Nanobody variants against a betaproteobacterial ribosome-associated protein

The target is a ribosome-associated protein from Betaproteobacteria, or possibly one domain of it. The site comprises its N-terminal strand, the end of a nearby helix and adjoining loops. Every structure and binding outcome here comes from computation, with nothing measured.

Target sequence: MSIVIEVRGDHIQLDQALKTTGLCHSGGFAHAEIEAGRVEVDGSVELRKRAKLRPGQRIAYGGETIELVAPKAS

Starting nanobody (VHH) sequence: QVQLVESGGGLVQPGGSLRLSCAASGFTVGENWMTWVRQAPGKGPEWIAVILDDGLIIRTDSTKGRFTISRDNAKNTLYLQMTSLKPEDTALYYCAKNPGHTMELEYRGPGTQVTVSS

The predicted pose of the binder on its target:
């Protein structure tokens, strides 16, 4: 299943993306999962809990994919 | 008392468009996470999109970007703009208020029926 986040502003942090999508139930849980090497960004394991992610990037965690995109034009 | 009332559903031909509205009372839409969900006959509920209190939008990829969640905080109303409708979009569509800052759903409206058929 794929989830899409429309990133407002410059970036979203990795822990925030995992928490806000509900894939991680808390920030603390998200941090633990990232530090355990269970989260990939653009096909590579990402260990930085607050990595700044931007439109065009993709997160893989727990068999789910989060696609980061720019907001639609109004 | 929290209340959500959806409107804007109806019968539409494939390829058509509809805008669903969700009028809220008893709380402020712009201070909460708000969700659109649909439930097709014989299926479980499927969340479509969430708009957070800061305006961040999270959506399912299953609708292929054809659906756009938005809100008008002055009218305390949530919207779902649907385009390029297909028969498989036929479902009961309802809005929901998320508790706190979570993906759980705490209150929901009775829904508005969308039927896509030639």
């Amino acid at each position: 299943m794929s989830i899409v986040i429309e990133v407002r502003g410059d970036h979203i942090q990795l822990d925030q993306a995992l928490k806000t999508t509900g894939l991680c139930h808390s920030g603390g849980f998200a941090h633990a999962e990232i530090e355990a090497g269970r989260v990939e960004v653009d096909g590579s394991v990402e260990l930085r809990k607050r990595a700044k992610l931007r439109p065009g990037q993709r997160i893989a965690y727990g068999g789910e994919t989060i696609e980061l995109v720019a907001p639609k034009a109004s | 008392q929290v209340q959500l009332v959806e409107s804007g559903g109806g019968l539409v031909q494939p390829g058509g468009s509809l805008r669903l509205s969700c009028a809220a009372s008893g709380f402020t839409v712009g201070e909460n996470w708000m969700t659109w969900v649909r439930q097709a006959p014989g299926k479980g509920p499927e969340w479509i999109a969430v708009i957070l209190d800061d305006g961040l939008i999270i959506r399912t990829d299953s609708t292929k970007g054809r659906f756009t969640i938005s809100r008008d905080n002055a009218k305390n109303t949530l919207y779902l703009q649907m385009t390029s409708l297909k028969p498989e979009d036929t479902a009961l569509y309802y809005c929901a208020k998320n508790p706190g800052h979570t993906m759980e759903l705490e209150y929901r409206g009775p829904g508005t029926q969308v039927t896509v058929s030639s």

Numbering is sequential along each chain and follows no antibody scheme. In the starting model, binder Ile57, Arg59 and Asp61 pair backbone to backbone with target Glu6, Val4 and Ser2. Binder Trp33, Leu52, Ile58 and Met103 gather around the helix end at target Thr20 to Gly22. In the framework, Trp47 rests on target Ile3, while Gly65, Phe67 and Thr68 hydrogen-bond to target Lys72.

All mutations are in the binder. Each variant is built on and compared with the baseline, the best design so far, and only improvements carry forward.

1. Leu56Asn replaces a CDR2 leucine that lies against target Ile5. The model suggests that this leaves affinity lower than before. The variant has no reliable placement on the target. One possible reason is that asparagine poorly supports an extended backbone beside the strand pairing.

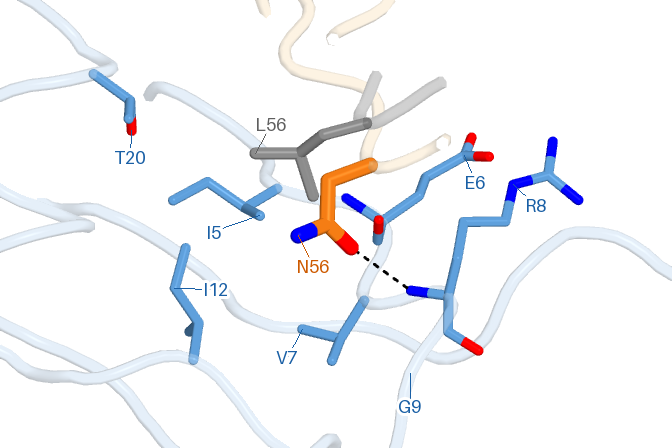
Leu56Asn near target Ile5 and Arg8, with the old side chain gray, the new one orange and target residues blue. The close-ups each come from a single predicted structure, whose polar contacts are dashed; a bond that most other predictions lack is treated as absent in the text.

2. Gly55Ala adds a methyl group to a CDR2 residue that only grazes target Arg8. The expectation is that it weakens binding greatly. No dependable complex emerges, and the loop may need a backbone shape that glycine adopts more easily.

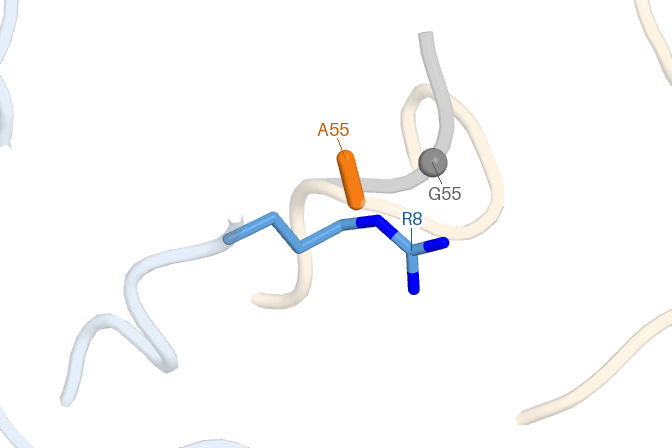
Gly55Ala beside target Arg8, overlaid on the baseline pose.

3. Leu52Glu, Ile58Leu and Arg59Lys alter CDR2 together. Leu52 touches target Thr20, Ile58 touches Thr20 and Thr21, and Arg59 pairs with target Val4 and forms a salt bridge with Glu6, close to the like charge of Lys72. For this variant, predicted binding strength shrinks sharply. Its position is uncertain. Putting a charge into the packing around the helix could contribute, but the three effects cannot be separated.

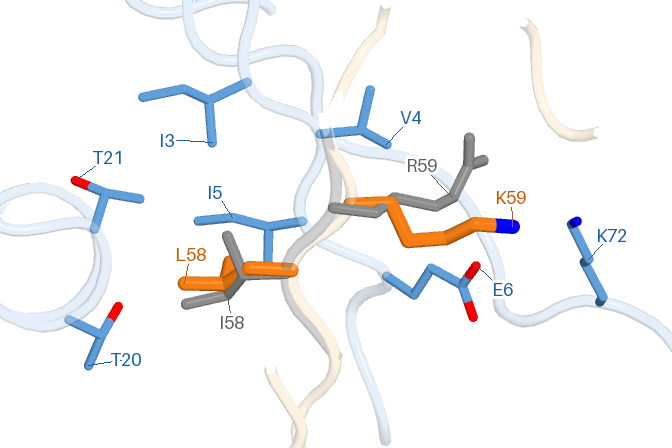
Ile58Leu and Arg59Lys near target Val4, Glu6, Thr20 and Thr21, overlaid on the baseline pose.

4. Leu56Tyr, Arg59Ser and Met103Leu change the residues contacting, respectively, target Ile5, Val4 and Glu6, and Thr21 and Gly22. Carrying them, the binder forms a modelled interaction far weaker than the baseline's. The new contacts cannot be assigned. Serine cannot keep the salt bridge to target Glu6, although either other mutation may also matter.

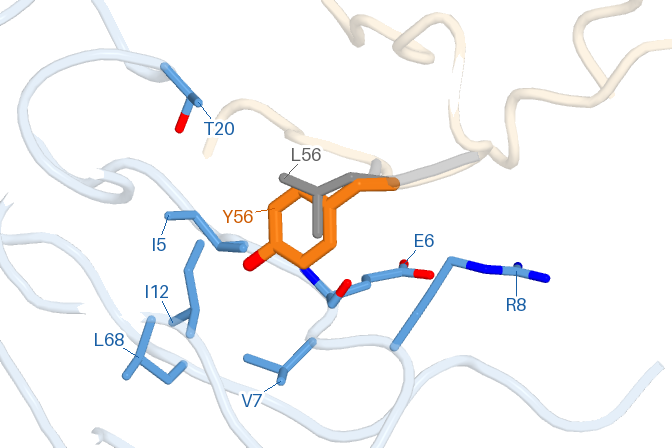
Leu56Tyr near target Ile5, Arg8 and Ile12, overlaid on the baseline pose.

5. Gly55Gln puts a long polar side chain where glycine brushes target Arg8. Predicted binding trails the baseline's by a wide margin, and the model settles on no clear arrangement. Since alanine fares similarly, losing glycine seems to matter more than the replacement's polarity.

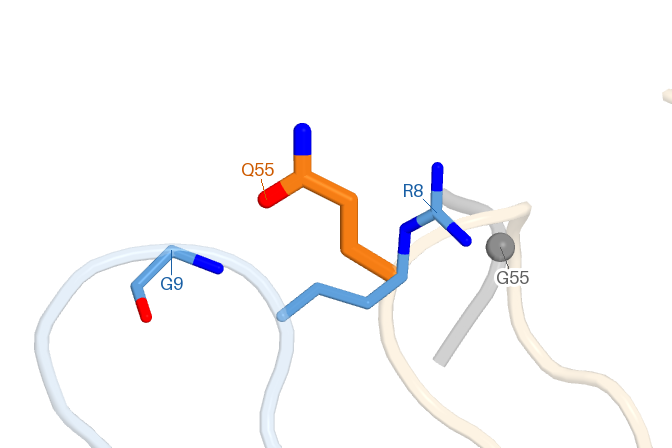
Gly55Gln near target Arg8 and Gly9, overlaid on the baseline pose.

6. Ile57Met changes a CDR2 residue that lies against target Glu6 and pairs with its backbone. The model suggests that affinity ends up much lower than before. The binder is no longer placed with confidence. Isoleucine's beta-branched side chain may steady the paired strand better than flexible methionine does.

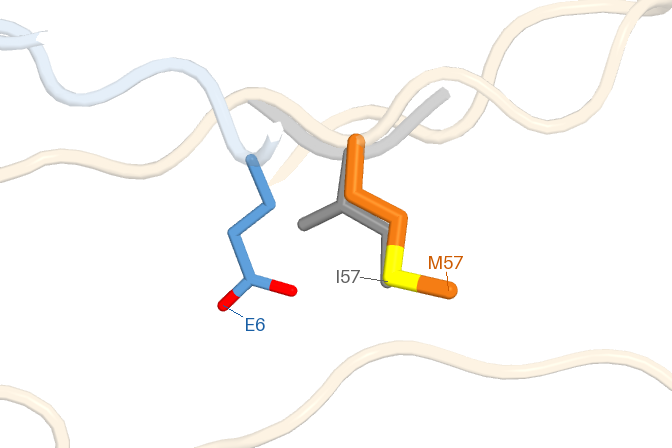
Ile57Met beside target Glu6.

7. Trp33Leu removes a CDR1 aromatic ring that rests on target Thr20. The mutation is expected to weaken binding severely. There is no trustworthy structure to inspect, but leucine is probably too small to replace the broad indole surface.

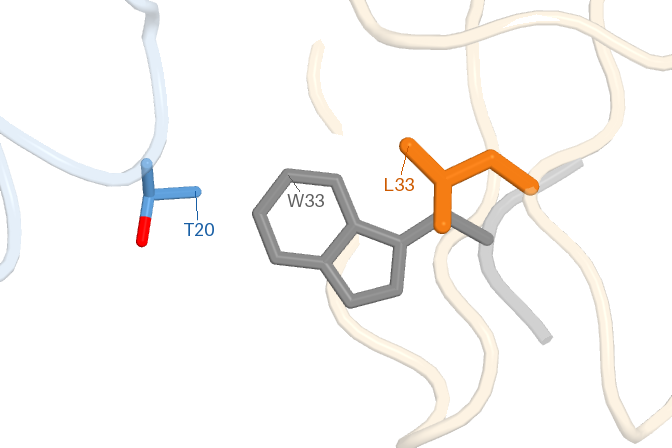
Trp33Leu beside target Thr20.

8. Leu56Thr puts a smaller, beta-branched residue in place of the leucine on target Ile5. For this variant, computed binding strength grows, and it becomes the baseline. Thr56 sits against target Arg8 instead. Threonine favors extended backbones, which could explain why it helps where asparagine, also polar, does not.

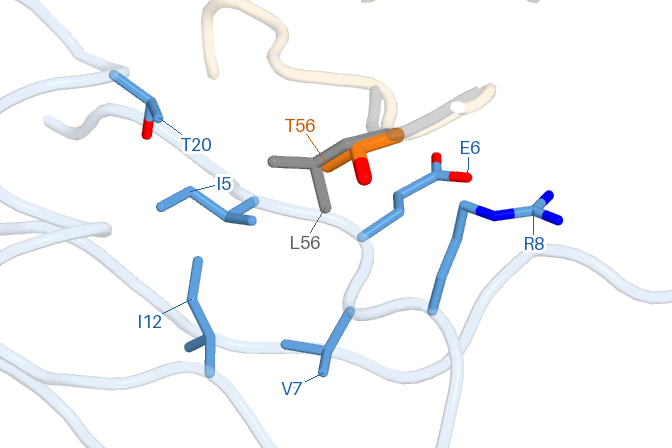
Leu56Thr near target Ile5, Val7 and Arg8.

9. Gly55Asn adds an amide side chain at the glycine that skims target Arg8. Carrying it, the binder forms a weaker predicted interaction than the baseline does. Asn55 touches that arginine just as lightly, so contacts do not explain the loss. A loop preference for glycine remains plausible.

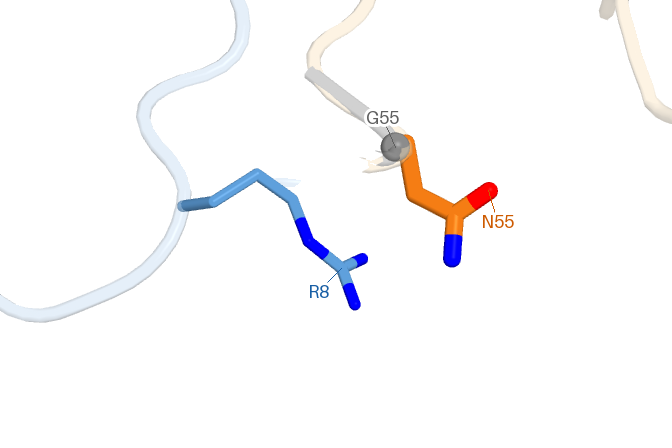
Gly55Asn beside target Arg8.

10. Gly30Ser, Gly55Asn and Met103Arg span all three CDRs. Gly30 has no lasting contact, Gly55 grazes target Arg8, and Met103 leans on target Thr21. Modelled binding falls far behind the baseline's. Arg103 forms a salt bridge with target Glu64, and binder Thr102 gains a hydrogen bond to the backbone of target Thr21, while contacts at 30 and 55 are unchanged. Gly55Asn, unfavorable alone, probably accounts for some of the loss.

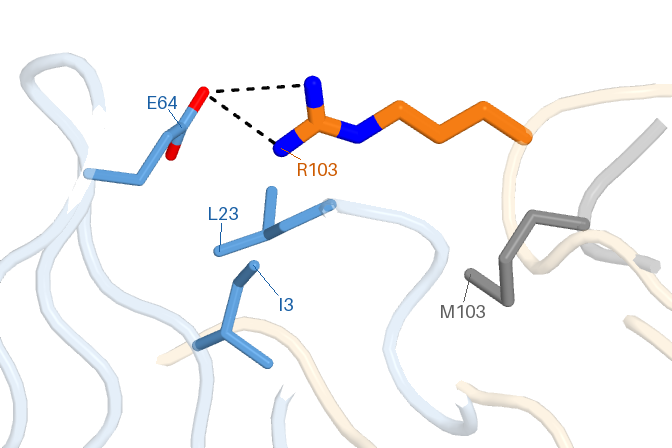
Met103Arg near target Ile3, Leu23 and Glu64, with the baseline binder overlaid on the variant's pose.

11. His101Glu introduces a negative charge at a CDR3 position with no stable target contact. The model suggests that affinity stays about where it was, so the baseline is unchanged. Glu101 forms a salt bridge with target Lys19, whose benefit may be offset by the cost of stripping water from the charges.

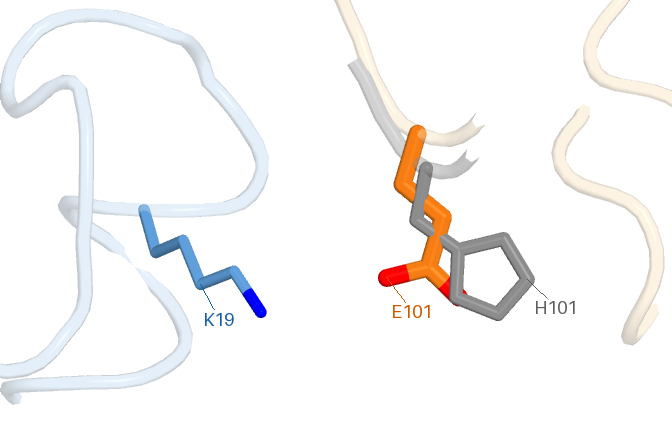
His101Glu beside target Lys19.

12. Asn32Tyr, Gly55Asn and Met103Arg change a CDR1 residue without persistent contacts, the glycine near target Arg8 and the methionine on target Thr21. Together they are expected to weaken binding greatly. Tyr32 stays unengaged, Asn55 presses on target Arg8, and Arg103 lies along target Thr20 and Thr21, hydrogen-bonding to their backbones. Binder Phe67 loses its bond to target Lys72. Replacing Gly55 may cost more than the added contacts return.

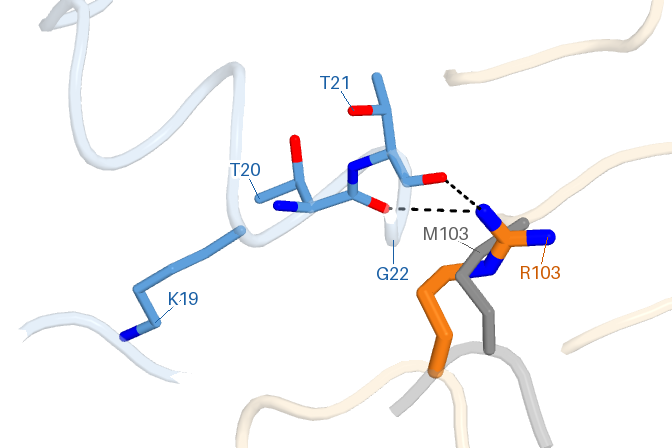
Met103Arg near target Lys19 to Gly22.

13. Ile58Leu moves a branch point in the side chain that meets target Thr20 and Thr21. For this variant, predicted binding strength drops steeply, and no well-defined complex remains. The two residues are isomers, so shape probably matters here beyond hydrophobicity.

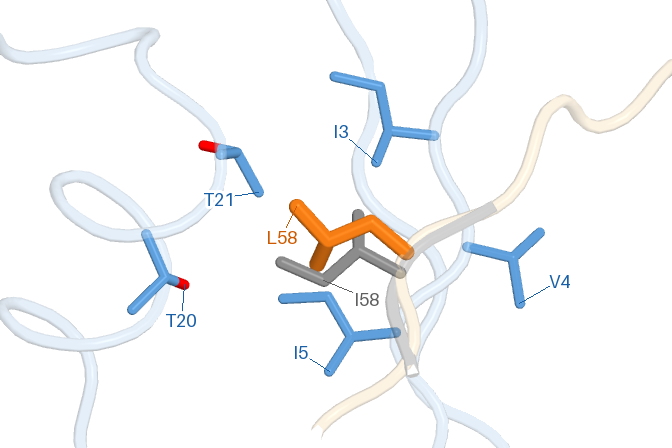
Ile58Leu near target Ile5, Thr20 and Thr21.

14. Leu52Asp swaps the leucine against target Thr20 for a short acid. Carrying it, the binder forms a computed interaction much weaker than the baseline's. Its contacts are unresolved, but a carboxylate would likely sacrifice nonpolar packing and be costly to bury.

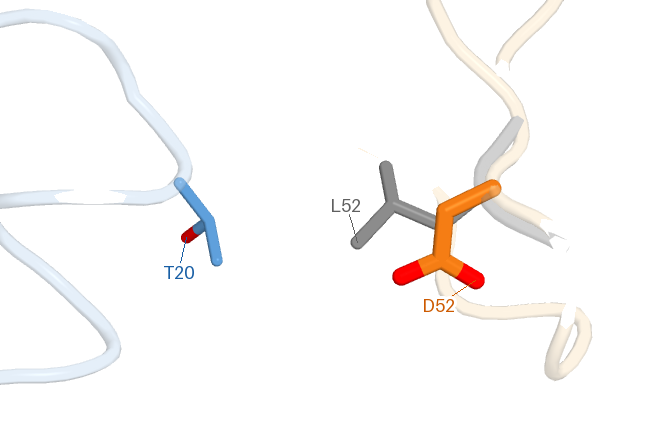
Leu52Asp beside target Thr20, overlaid on the baseline pose.

15. Asn32Tyr, Pro99Lys and Met103Arg alter CDR1 and CDR3. Of the old residues, only Met103 consistently touches the target, at Thr21. Predicted binding surpasses the baseline's, and all three mutations carry forward. Arg103 rests on target Thr20 and Thr21 and hydrogen-bonds to their backbones, while Tyr32 and Lys99 make no regular contact. Arginine plausibly suits the free carbonyls at a helix end, but no variant isolates it. Relative to variant 12, both keeping Gly55 and adding Lys99 could matter.

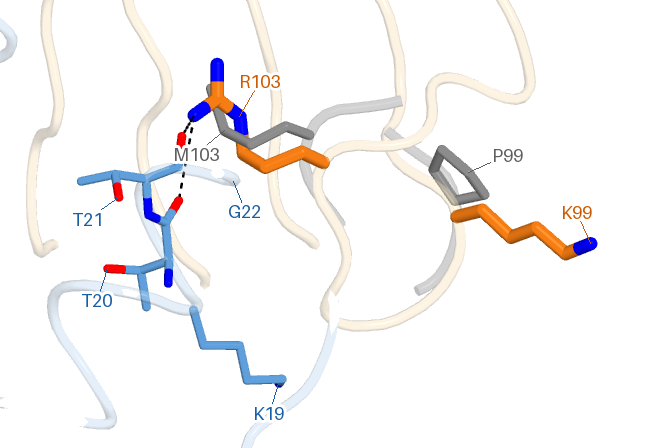
Met103Arg and Pro99Lys, with target Lys19 to Gly22.

16. Val29Ile slightly enlarges a CDR1 residue that does not engage the target. The model suggests that affinity remains roughly the same, and the mutation is not kept. Ile29 also makes no sustained contact, which likely explains the indifference.

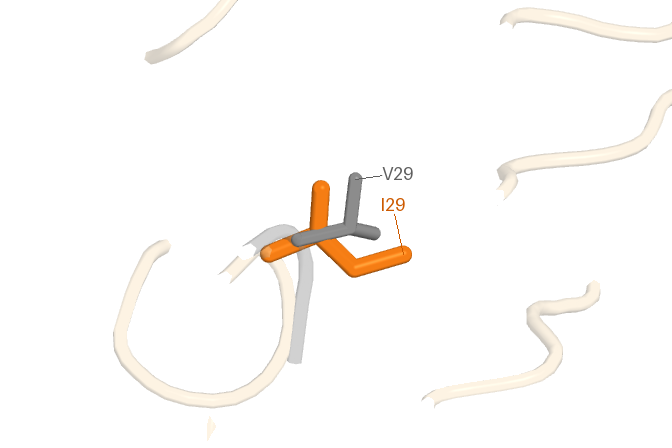
Val29Ile, with no target residue close enough to draw.

17. His101Glu now replaces a histidine that, in this baseline, lightly touches target Lys19. The expectation is that it strengthens binding, and it joins the baseline. Glu101 hydrogen-bonds through its backbone to that lysine. The contrast with variant 11 suggests that the intervening mutations position CDR3 differently.

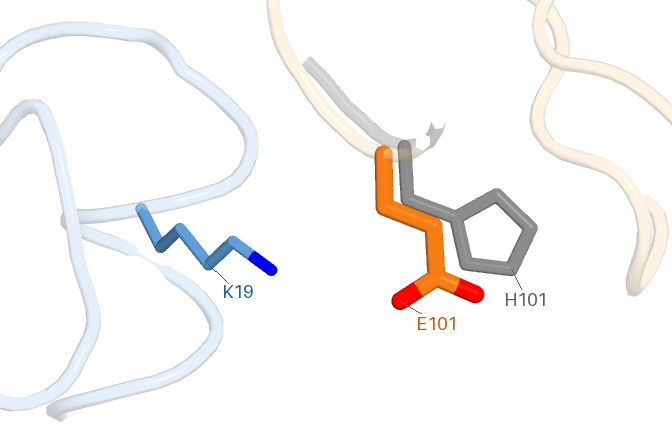
His101Glu next to target Lys19.

18. Trp33Phe, Lys99Glu and Arg103Met change the ring on target Thr20, a CDR3 lysine without stable contacts, and the arginine bonded to target Thr20 and Thr21. For this variant, modelled binding strength shrinks greatly. Neither Phe33 nor Glu99 holds a contact, and Met103 only rests on target Thr21. Binder Phe67 and Glu101 also lose their bonds to target Lys72 and Lys19. A looser hold on the helix end is a likely cause, though no single mutation can be blamed.

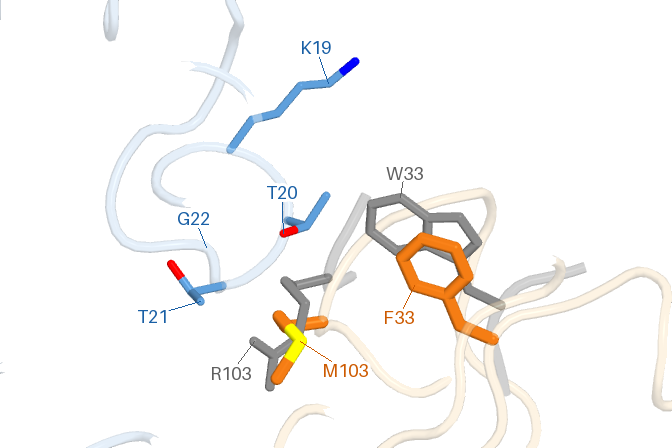
Arg103Met and Trp33Phe, with target Lys19 to Gly22.

The best design overall is variant 17, which carries Asn32Tyr, Leu56Thr, Pro99Lys, His101Glu and Met103Arg. It is predicted to bind far better than the start, and its interface is modelled with confidence.

Final sequence: QVQLVESGGGLVQPGGSLRLSCAASGFTVGEYWMTWVRQAPGKGPEWIAVILDDGTIIRTDSTKGRFTISRDNAKNTLYLQMTSLKPEDTALYYCAKNKGETRELEYRGPGTQVTVSS

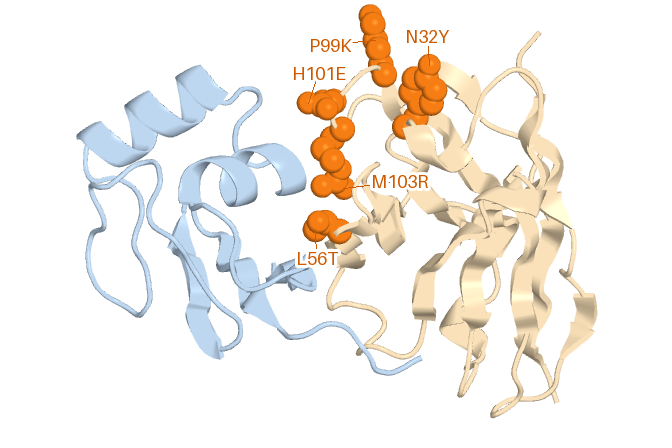
The final complex, with the target pale blue, the binder pale orange and side chains that differ from the start as orange spheres.

The predictions favor a binder that pairs with the target's N-terminal strand while enclosing the helix end. Binder Ile57, Arg59 and Asp61 carry the pairing, with isoleucine preferred over methionine at 57 and a positive charge at 59 meeting target Glu6. Just before them, glycine is favored at 55 and threonine at 56. Framework contacts with target Ile3 and Lys72 persist, though they are never mutated directly.

Around target Thr20 and Thr21, the models favor a large aromatic at binder position 33, nonpolar leucine at 52 and the particular shape of isoleucine at 58. Arg103 supplies hydrogen bonds to the target backbone and is favored together with Tyr32 and Lys99. In that setting, Glu101 beside target Lys19 adds a further predicted gain. The changes to avoid are replacing Gly55, putting an acid at 52, shrinking Trp33 and making seemingly conservative swaps at 57 or 58. A new salt bridge alone does not ensure better predicted binding.